Recognition of a bacterial PemK-like protein by an antibody Fv

A lysine projected from a strand of the target, a bacterial PemK-like protein, and offered an antibody both a charged side chain and a backbone able to hydrogen-bond. The site around it included a leucine patch and a loop bearing glutamate, glycine and proline. None of these antibodies was made or assayed; all structures and binding effects were computed.

Target sequence: MEVRRGELVLCEFYFSDSKQRKLRPVIVFKDNLPFDDFVGVPVSSQLHRLHEDESLLEEADLGEGGLPKRSKIMVRKTFVISKQVVVKKYGSLTAVRFQQLHQDFCRYFDCC

Starting Fv: VH: QITLKESGPTLVKPTQTLTLTCTFSGFSLSDSFIGVSWIRQPPGKALEWLASINYEDKKSYNPSLKSRLTVTKDTSKNQVVLTMTNMDPVDTATYYCARTTFMGNDYWGQGTLVTVSS VL: DIQMTQSPSSLSTSVGDRVTITCRASQDIIINLAWYQQKPGKAPKLLIYDISKLNSGVASRFSGSGSGTDFTFTISSLQPEDVATYFCQQRRNNPWTFGQGTKLEIK

This is the structural model for those sequences.
């Protein structure tokens, strides 16, 4: 499934030694990686705990589509993902919110 | 308020081509992550998905009917058109158009019964 | 094609009873399962999406659960207005397919 920067997508992951799977929403942070990969920032609906690298994701932060649940963005857990694990698209962040995400990432990772 | 309505002929002869128009309001196919689907239901039988078209003009067809189906849109008129060729009596059904989002088919038209007989 | 098999095909029960309808997919559909209600002479109405999420305006007595290939739709306390046919739908693979339906009646 093709993905673009700012899109909110649902990804399927398997634990390394388990038949169990986990579905996790992910924001596409960078597209156009080799080998059908992209960089994603995971999203969680578990809001009872916000660490310093985490920020809220509200329905208003999506310019297109929708957000199934109020969530948080976890920039510390940014990682490379295969497009092959994408099972569904929900929408896309506004340009303003995506710019804020970029700033939050750089604040946490000291982009100098 | 989101509404959809199907229009077109209600009686078609075998071998003729059916053309149905879905006219909708309360949303636009210029809005991202939205589409319109065509779904039919023969009397007393299960629903059958026929075709979909989305905001990017991406078209999807039921493989069993693909050679007979064409779906198009006119975003400025809020219309989606289904064409189905070589109609047969087994194609007699109520034809629905429905909005398609990440939730599924969240708003449906009232449907139009199309009878195929000589 | 992914076949969706519902059970039972019909059900007759009393107001206030708990109703359970099952849907089995021939292949893993991951999260892409919806439940629809269709009253006689009417178009379907979306009740539940993504297995368990209620659509806006849907009464809390309706619920969904399951995973992989096995899914359950529940009405916790049947009301007179719930007389309808209920369908599951998968949207994982083309063609998108519906279950054959479960007709629900009141005794």
């Amino acid at each position: 499934m093709e993905v673009r920067r700012g899109e909110l997508v649902l990804c399927e992951f398997y634990f390394s030694d388990s038949k169990q799977r986990k579905l996790r929403p992910v924001i596409v942070f960078k597209d156009n990686l080799p080998f059908d990969d992209f960089v994603g920032v995971p999203v969680s609906s578990q809001l009872h705990r916000l660490h310093e690298d985490e920020s809220l994701l509200e329905e208003a932060d999506l310019g297109e589509g929708g957000l199934p649940k109020r969530s948080k963005i976890m920039v510390r857990k940014t990682f490379v993902i295969s497009k092959q694990v994408v099972v569904k698209k929900y929408g896309s962040l506004t340009a303003v919110r995506f710019q804020q995400l970029h700033q939050d990432f750089c604040r946490y990772f000291d982009c100098c | 308020q989101i509404t959809l309505k199907e229009s077109g002929p209600t009686l078609v002869k075998p071998t003729q081509t059916l053309t149905l128009t879905c006219t909708f309001s309360g949303f636009s196919l210029s809005d991202s992550f939205i589409g319109v689907s065509w779904i039919r239901q023969p009397p007393g039988k299960a629903l059958e998905w026929l075709a979909s078209i989305n905001y990017e003009d991406k078209k999807s067809y039921n493989p069993s009917l693909k050679s007979r189906l064409t779906v198009t849109k006119d975003t400025s008129k809020n219309q989606v058109v289904l064409t189905m060729t070589n109609m047969d009596p087994v194609d007699t059904a109520t034809y629905y158009c429905a909005r398609t989002t990440f939730m599924g088919n969240d708003y449906w038209g009232q449907g139009t019964l199309v009878t195929v007989s000589s | 094609d992914i076949q969706m098999t519902q059970s039972p095909s019909s059900l007759s029960t009393s107001v206030g009873d708990r109703v359970t309808i099952t849907c089995r997919a021939s292949q893993d559909i991951i999260i892409n399962l919806a439940w629809y209600q269709q009253k006689p002479g009417k178009a379907p109405k979306l009740l539940i999406y993504d297995i368990s999420k209620l659509n806006s305006g849907v009464a809390s007595r309706f619920s969904g659960s399951g995973s992989g290939t096995d899914f359950t739709f529940t009405i916790s306390s049947l009301q007179p207005e719930d007389v309808a046919t209920y369908f599951c739908q998968q949207r994982r693979n083309n063609p998108w397919t519906f279950g054959q339906g479960t007709k629900l009646e009141i005794k």

The prefixes H: and L: mark the binder's heavy and light chains, and target residues carry no prefix. Numbering is sequential along each chain and follows no antibody scheme. Each mutant was compared with the parent, the best design up to that point.

In the starting complex, the lysine, K88, formed a salt bridge with L:D50, lay near L:R91 and shared a backbone hydrogen bond with H:F102. H:S32 and H:F33 rested against E64, while L:I30 and L:I31 covered the region around L23.

(1) The H:S32G/L:D28S mutant was predicted to perform worse than the parent against the target. In CDR-H1, H:S32 had made a backbone hydrogen bond with E64. In CDR-L1, L:D28 had formed a salt bridge with R21, though close to the like charge of E12. The mutant could not be placed reliably on the target. A looser glycine backbone or the missing carboxylate may have been responsible, and neither change was kept.

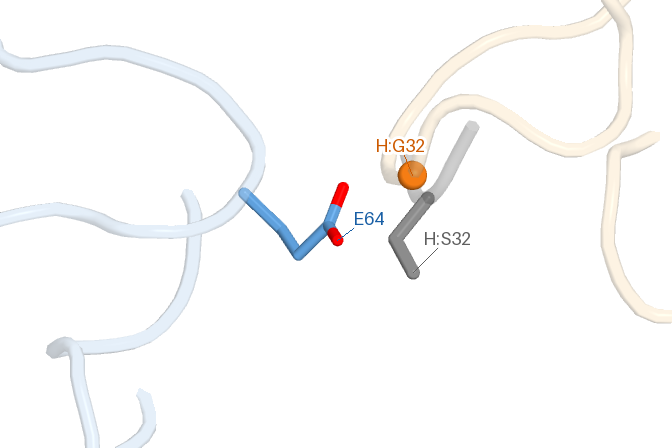
H:S32G near target E64, with the mutant laid onto the parent's pose, the old side chain in gray, the new residue in orange and the target in blue. Each close-up shows one of several predicted models, with close polar atoms joined by dashes; the text follows the consensus of the predictions, so the two can differ.

(2) With H:S32R in place, the parent was outperformed in predicted binding. Serine had hydrogen-bonded to E64 through the backbone; arginine still lay against E64 and formed salt bridges with both it and E7. Elsewhere, L:I30 lost contact with E12. A long, cationic side chain probably suited this acidic corner because it could reach both carboxylates. This mutant became the parent.

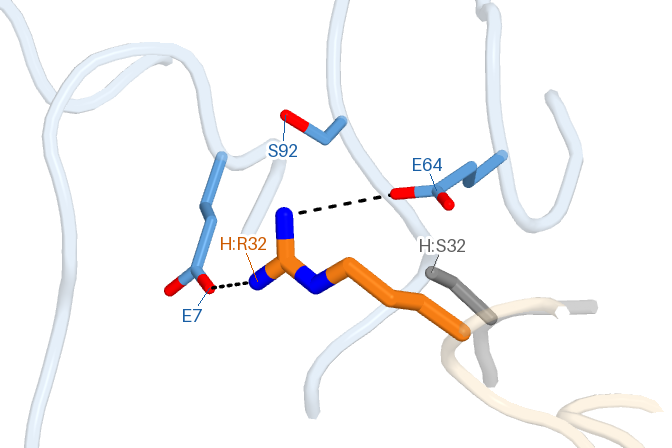
H:S32R with target E7, E64 and S92.

(3) Once H:R32N/L:N32W was introduced, the Fv became a far weaker binder in the prediction. Asparagine could not replace the salt bridges of H:R32 to E7 and E64, and tryptophan added bulk in CDR-L1, where L:N32 had only grazed K88. No dependable bound structure emerged, so lost charge and crowding both remained possible causes. The parent was retained.

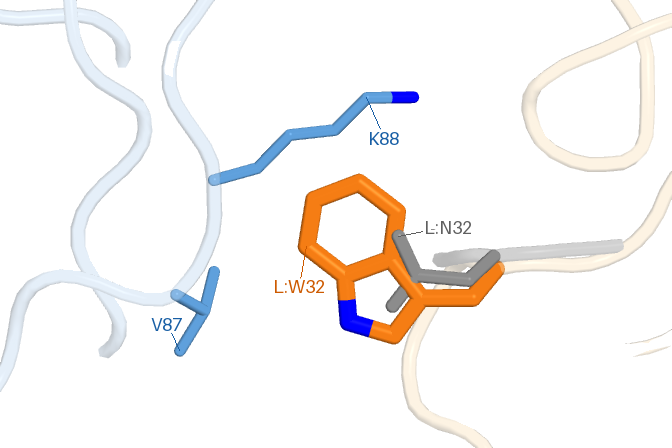
L:N32W near target V87 and K88, with the mutant laid onto the parent's pose.

(4) L:K53Y was expected to improve binding. The original lysine in CDR-L2 had scarcely reached K69, whereas tyrosine packed against it. An aromatic ring can lie along the methylene groups of a lysine without bringing another positive charge near, which plausibly explained the gain. The change was carried forward.

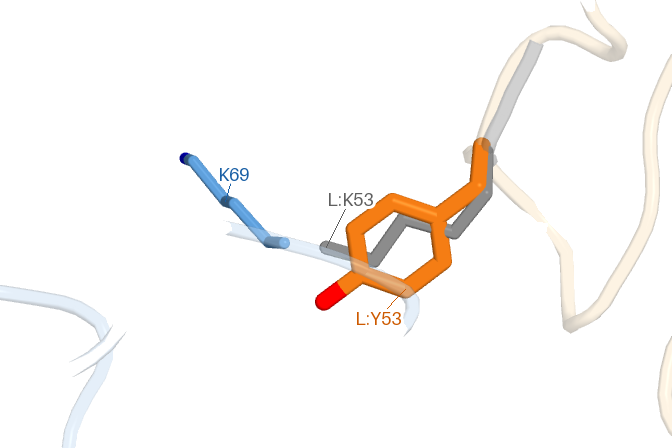
L:K53Y with target K69.

(5) H:R32Y/L:D28E rendered the Fv much less potent in modelled binding. Tyrosine removed the charge that had paired with E7 and E64. Glutamate preserved the charge of L:D28 but lengthened a side chain lying near both its partner R21 and the acidic E12. The mutant's placement was uncertain, and this comparison could not divide the loss between the changes. Both were dropped.

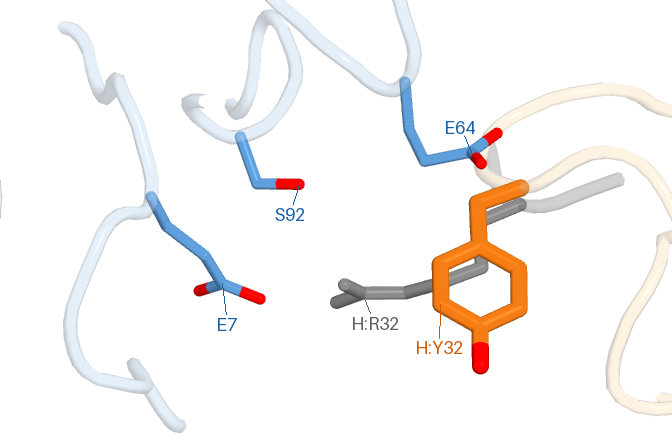
The H:R32Y change of the double mutant, with target E7, E64 and S92.

(6) Against the target, H:R32Y alone was computed to perform far worse than the parent. Tyrosine lay against E64 and made a backbone hydrogen bond with it, much as the original serine had, but the salt bridges to E7 and E64 were gone. Neither relief from the like charge of R4 nor a new contact between L:I30 and R21 compensated. The position appeared to need positive charge more than bulk, and the arginine stayed.

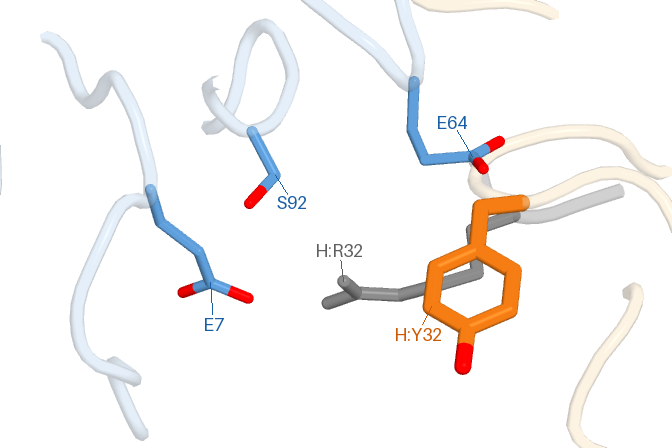
H:R32Y as a single change, with target E7, E64 and S92.

(7) With H:D31T/L:R91S, the mutant was predicted to overtake the parent as a binder. In CDR-H1, H:D31 had made no lasting contact, and threonine only brushed E64. In CDR-L3, L:R91 had held a positive charge near K88, and serine stayed clear of the target. Nearby, L:R92 gained a hydrogen bond to the V87 backbone, while H:F102 picked up G65 and L:I30 picked up R21. Reduced repulsion near K88, and perhaps near E64, was a reasonable explanation, although neither change was tried alone. Both passed into the parent.

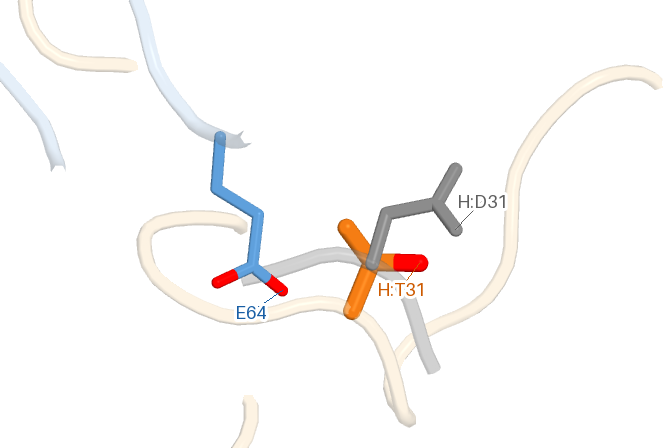
H:D31T with target E64.

(8) After L:I30L/L:D50W was introduced, predicted binding became far weaker. L:I30 had fitted against R21, L23 and V87. L:D50, in CDR-L2, had packed against K88, formed a salt bridge with it and hydrogen-bonded to Y90. The mutant had no reliable pose. Exchanging a small, well-paired carboxylate for an indole seemed the harsher change, but the different branching of leucine could also have contributed. The parent stood.

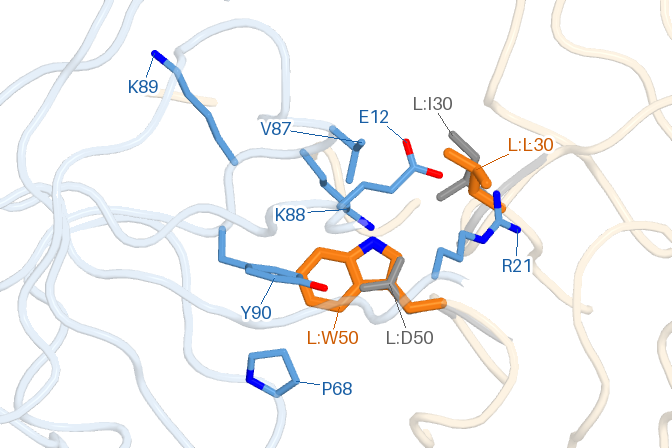
L:I30L/L:D50W laid onto the parent's pose, among target residues including R21, V87, K88 and Y90.

(9) L:Y49K/L:R92K was expected to weaken binding greatly. The framework residue L:Y49 had lightly touched P68, and L:R92 had hydrogen-bonded to the V87 backbone; neither lysine held a steady contact. H:E56 in CDR-H2 also lost its salt bridge with R4, although H:M103 gained contact with P68. Keeping the charge of L:R92 thus did not keep its hydrogen bond, which may have depended on the guanidinium group. The loss could not be assigned to one change, and neither was kept.

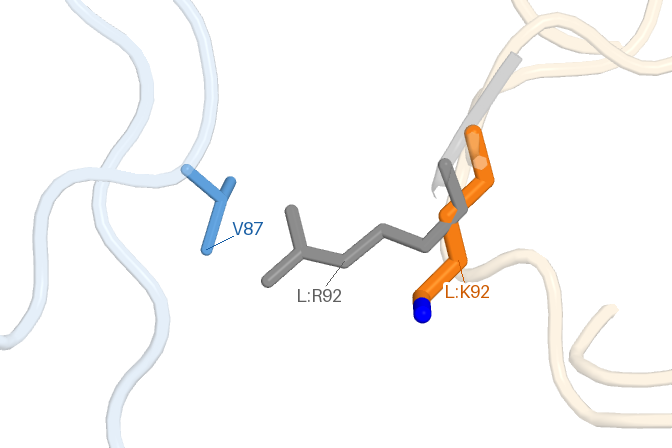
L:R92K with target V87.

(10) H:R32L/L:Y49V left the Fv far less potent in computed binding. Leucine offered no counter-charge to E7 and E64, and valine removed the ring that had skimmed P68. The complex could not be modelled with confidence. The result agreed with the earlier losses on replacing H:R32, though the framework change may have added to it. The parent was unchanged.

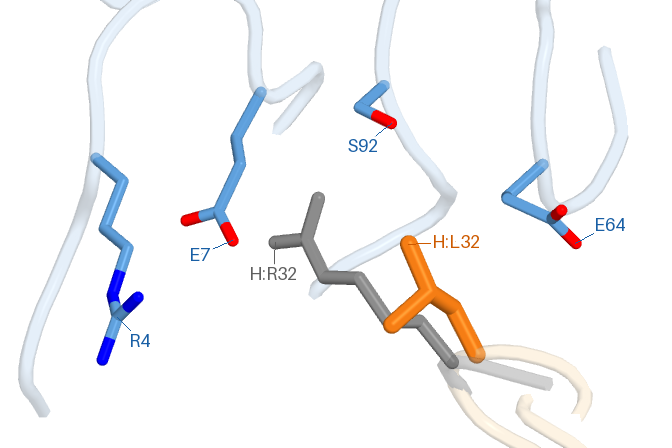
H:R32L with target R4, E7, E64 and S92.

(11) The H:T100I/H:N105L form was predicted to perform better than the parent against the target. Neither CDR-H3 position touched the target steadily before or after, so the contacts did not explain the gain. The more hydrophobic side chains might have supported the loop that presented H:F102, but this was conjecture. Both changes were carried forward.

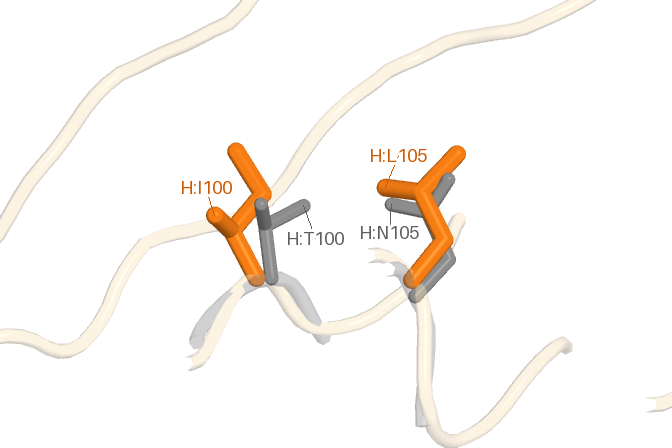
H:T100I/H:N105L, with no target residue close enough to be drawn.

(12) When H:F33Q was made, the parent remained the better predicted binder. The CDR-H1 phenylalanine had spread across E7, E64, K89, G91 and S92. Glutamine retained only G91, adding a hydrogen bond to its backbone. P68 lost its contact with H:F102 and gained one with L:Y49. The new polar bond apparently did not repay the broad packing of the ring, and the phenylalanine was kept.

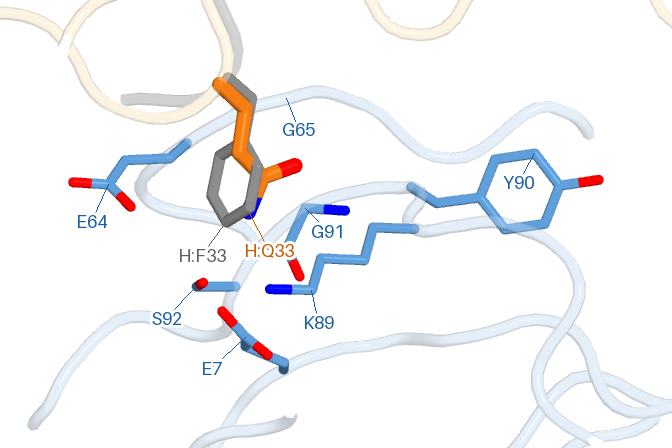
H:F33Q among target residues including E7, E64, K89, G91 and S92.

(13) Once it carried L:Y49Q/L:D50Y, the Fv was modelled as a much weaker binder. Tyrosine could not reproduce the salt bridge of L:D50 with K88 and may have disturbed the hydrogen bond to Y90, while glutamine replaced the ring near P68. No trustworthy pose was obtained, and the pair was discarded. Both aromatic replacements of L:D50 had now accompanied large losses, though each came with another change.

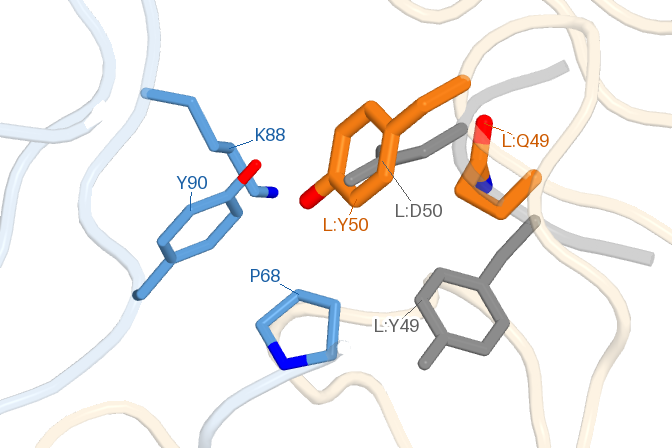
L:Y49Q/L:D50Y with target P68, K88 and Y90.

(14) L:I31T was expected to weaken binding sharply. The CDR-L1 isoleucine had spanned L10 and L23, whereas threonine reached only L23. L:I30 also ceased to pack against V87, as did L:D50 against K88, and the separation of L:D28 from the like-charged E12 did not make up for this. Threonine shares the branching of isoleucine but is shorter and polar, so it probably covered the leucine patch poorly and unsettled the neighbouring contacts. The isoleucine was retained.

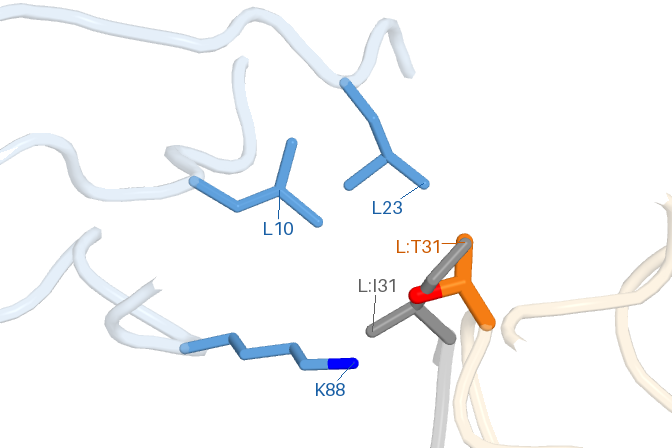
L:I31T with target L10, L23 and K88.

(15) H:F33N rendered the Fv less potent in predicted binding. Asparagine hydrogen-bonded to E64 but gave up the packing of the ring. H:R32 lost its salt bridge with E64 and now lay against R4 and near K89, both positively charged, while H:F102 lost P68. As with glutamine, an amide seemed a poor substitute for an aromatic surface, and the parent was kept.

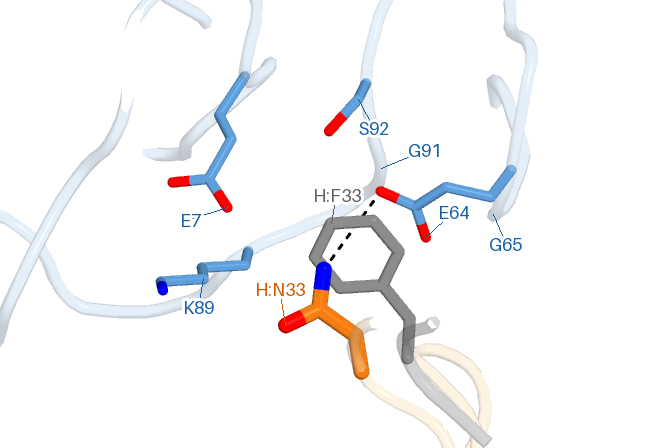
H:F33N among target residues including E7, E64, K89, G91 and S92.

(16) Against the target, H:F102M/L:R92L was computed to fare far worse than the parent. In CDR-H3, methionine preserved the backbone hydrogen bond with K88 and the contacts with G66 and Y90, but lost G65 and P68. In CDR-L3, leucine lost both the packing and the hydrogen bond that arginine had made with V87. Either loss could have mattered, and neither change was adopted.

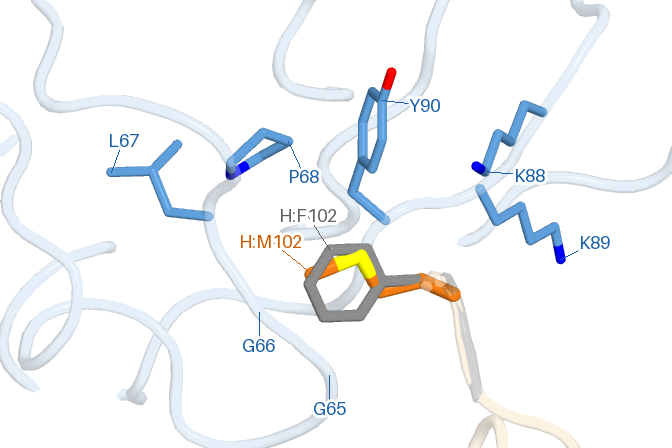
H:F102M among target residues including G65, G66, P68, K88 and Y90.

The best design overall was mutant 11, which differed from the start by H:D31T/H:S32R/H:T100I/H:N105L/L:K53Y/L:R91S. It was predicted to bind far better than the starting Fv, and its interface was modelled with confidence.

Final Fv: VH: QITLKESGPTLVKPTQTLTLTCTFSGFSLSTRFIGVSWIRQPPGKALEWLASINYEDKKSYNPSLKSRLTVTKDTSKNQVVLTMTNMDPVDTATYYCARITFMGLDYWGQGTLVTVSS VL: DIQMTQSPSSLSTSVGDRVTITCRASQDIIINLAWYQQKPGKAPKLLIYDISYLNSGVASRFSGSGSGTDFTFTISSLQPEDVATYFCQQSRNNPWTFGQGTKLEIK

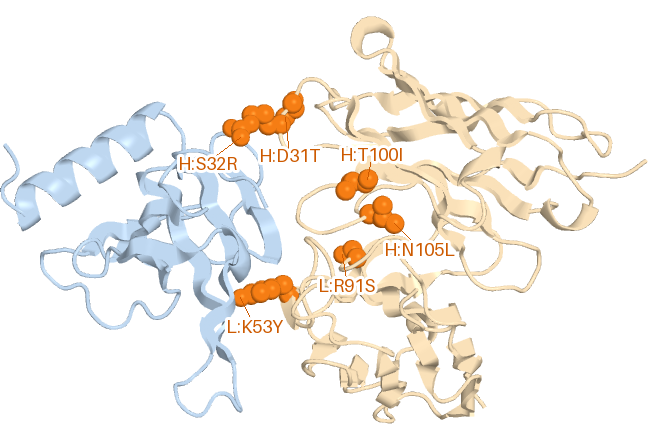
The whole final complex, with the target in pale blue, the binder in pale orange and the side chains that differ from the start as orange spheres.

The predictions favored a binder that matched the target's charges locally and covered the surfaces between them. Single changes gave the clearest evidence: for the long, cationic H:R32 at E7 and E64, the aromatic H:F33 over K89, G91 and S92, the aliphatic L:I31 on L10 and L23, and the ring of L:Y53 beside K69. Paired changes gave more tentative support to the small acid L:D50 at K88 and Y90, the ring of H:F102 along the loop from G65 to P68, and the guanidinium of L:R92 at the V87 backbone. The hydrophobic pair H:I100 and H:L105 was also favored, without steady contact of its own. On these predictions, the things to avoid were a neutral residue in place of H:R32, polar replacements for H:F33 or L:I31 and, less certainly, aromatic bulk in place of L:D50 or a positive charge close to the side chain of K88.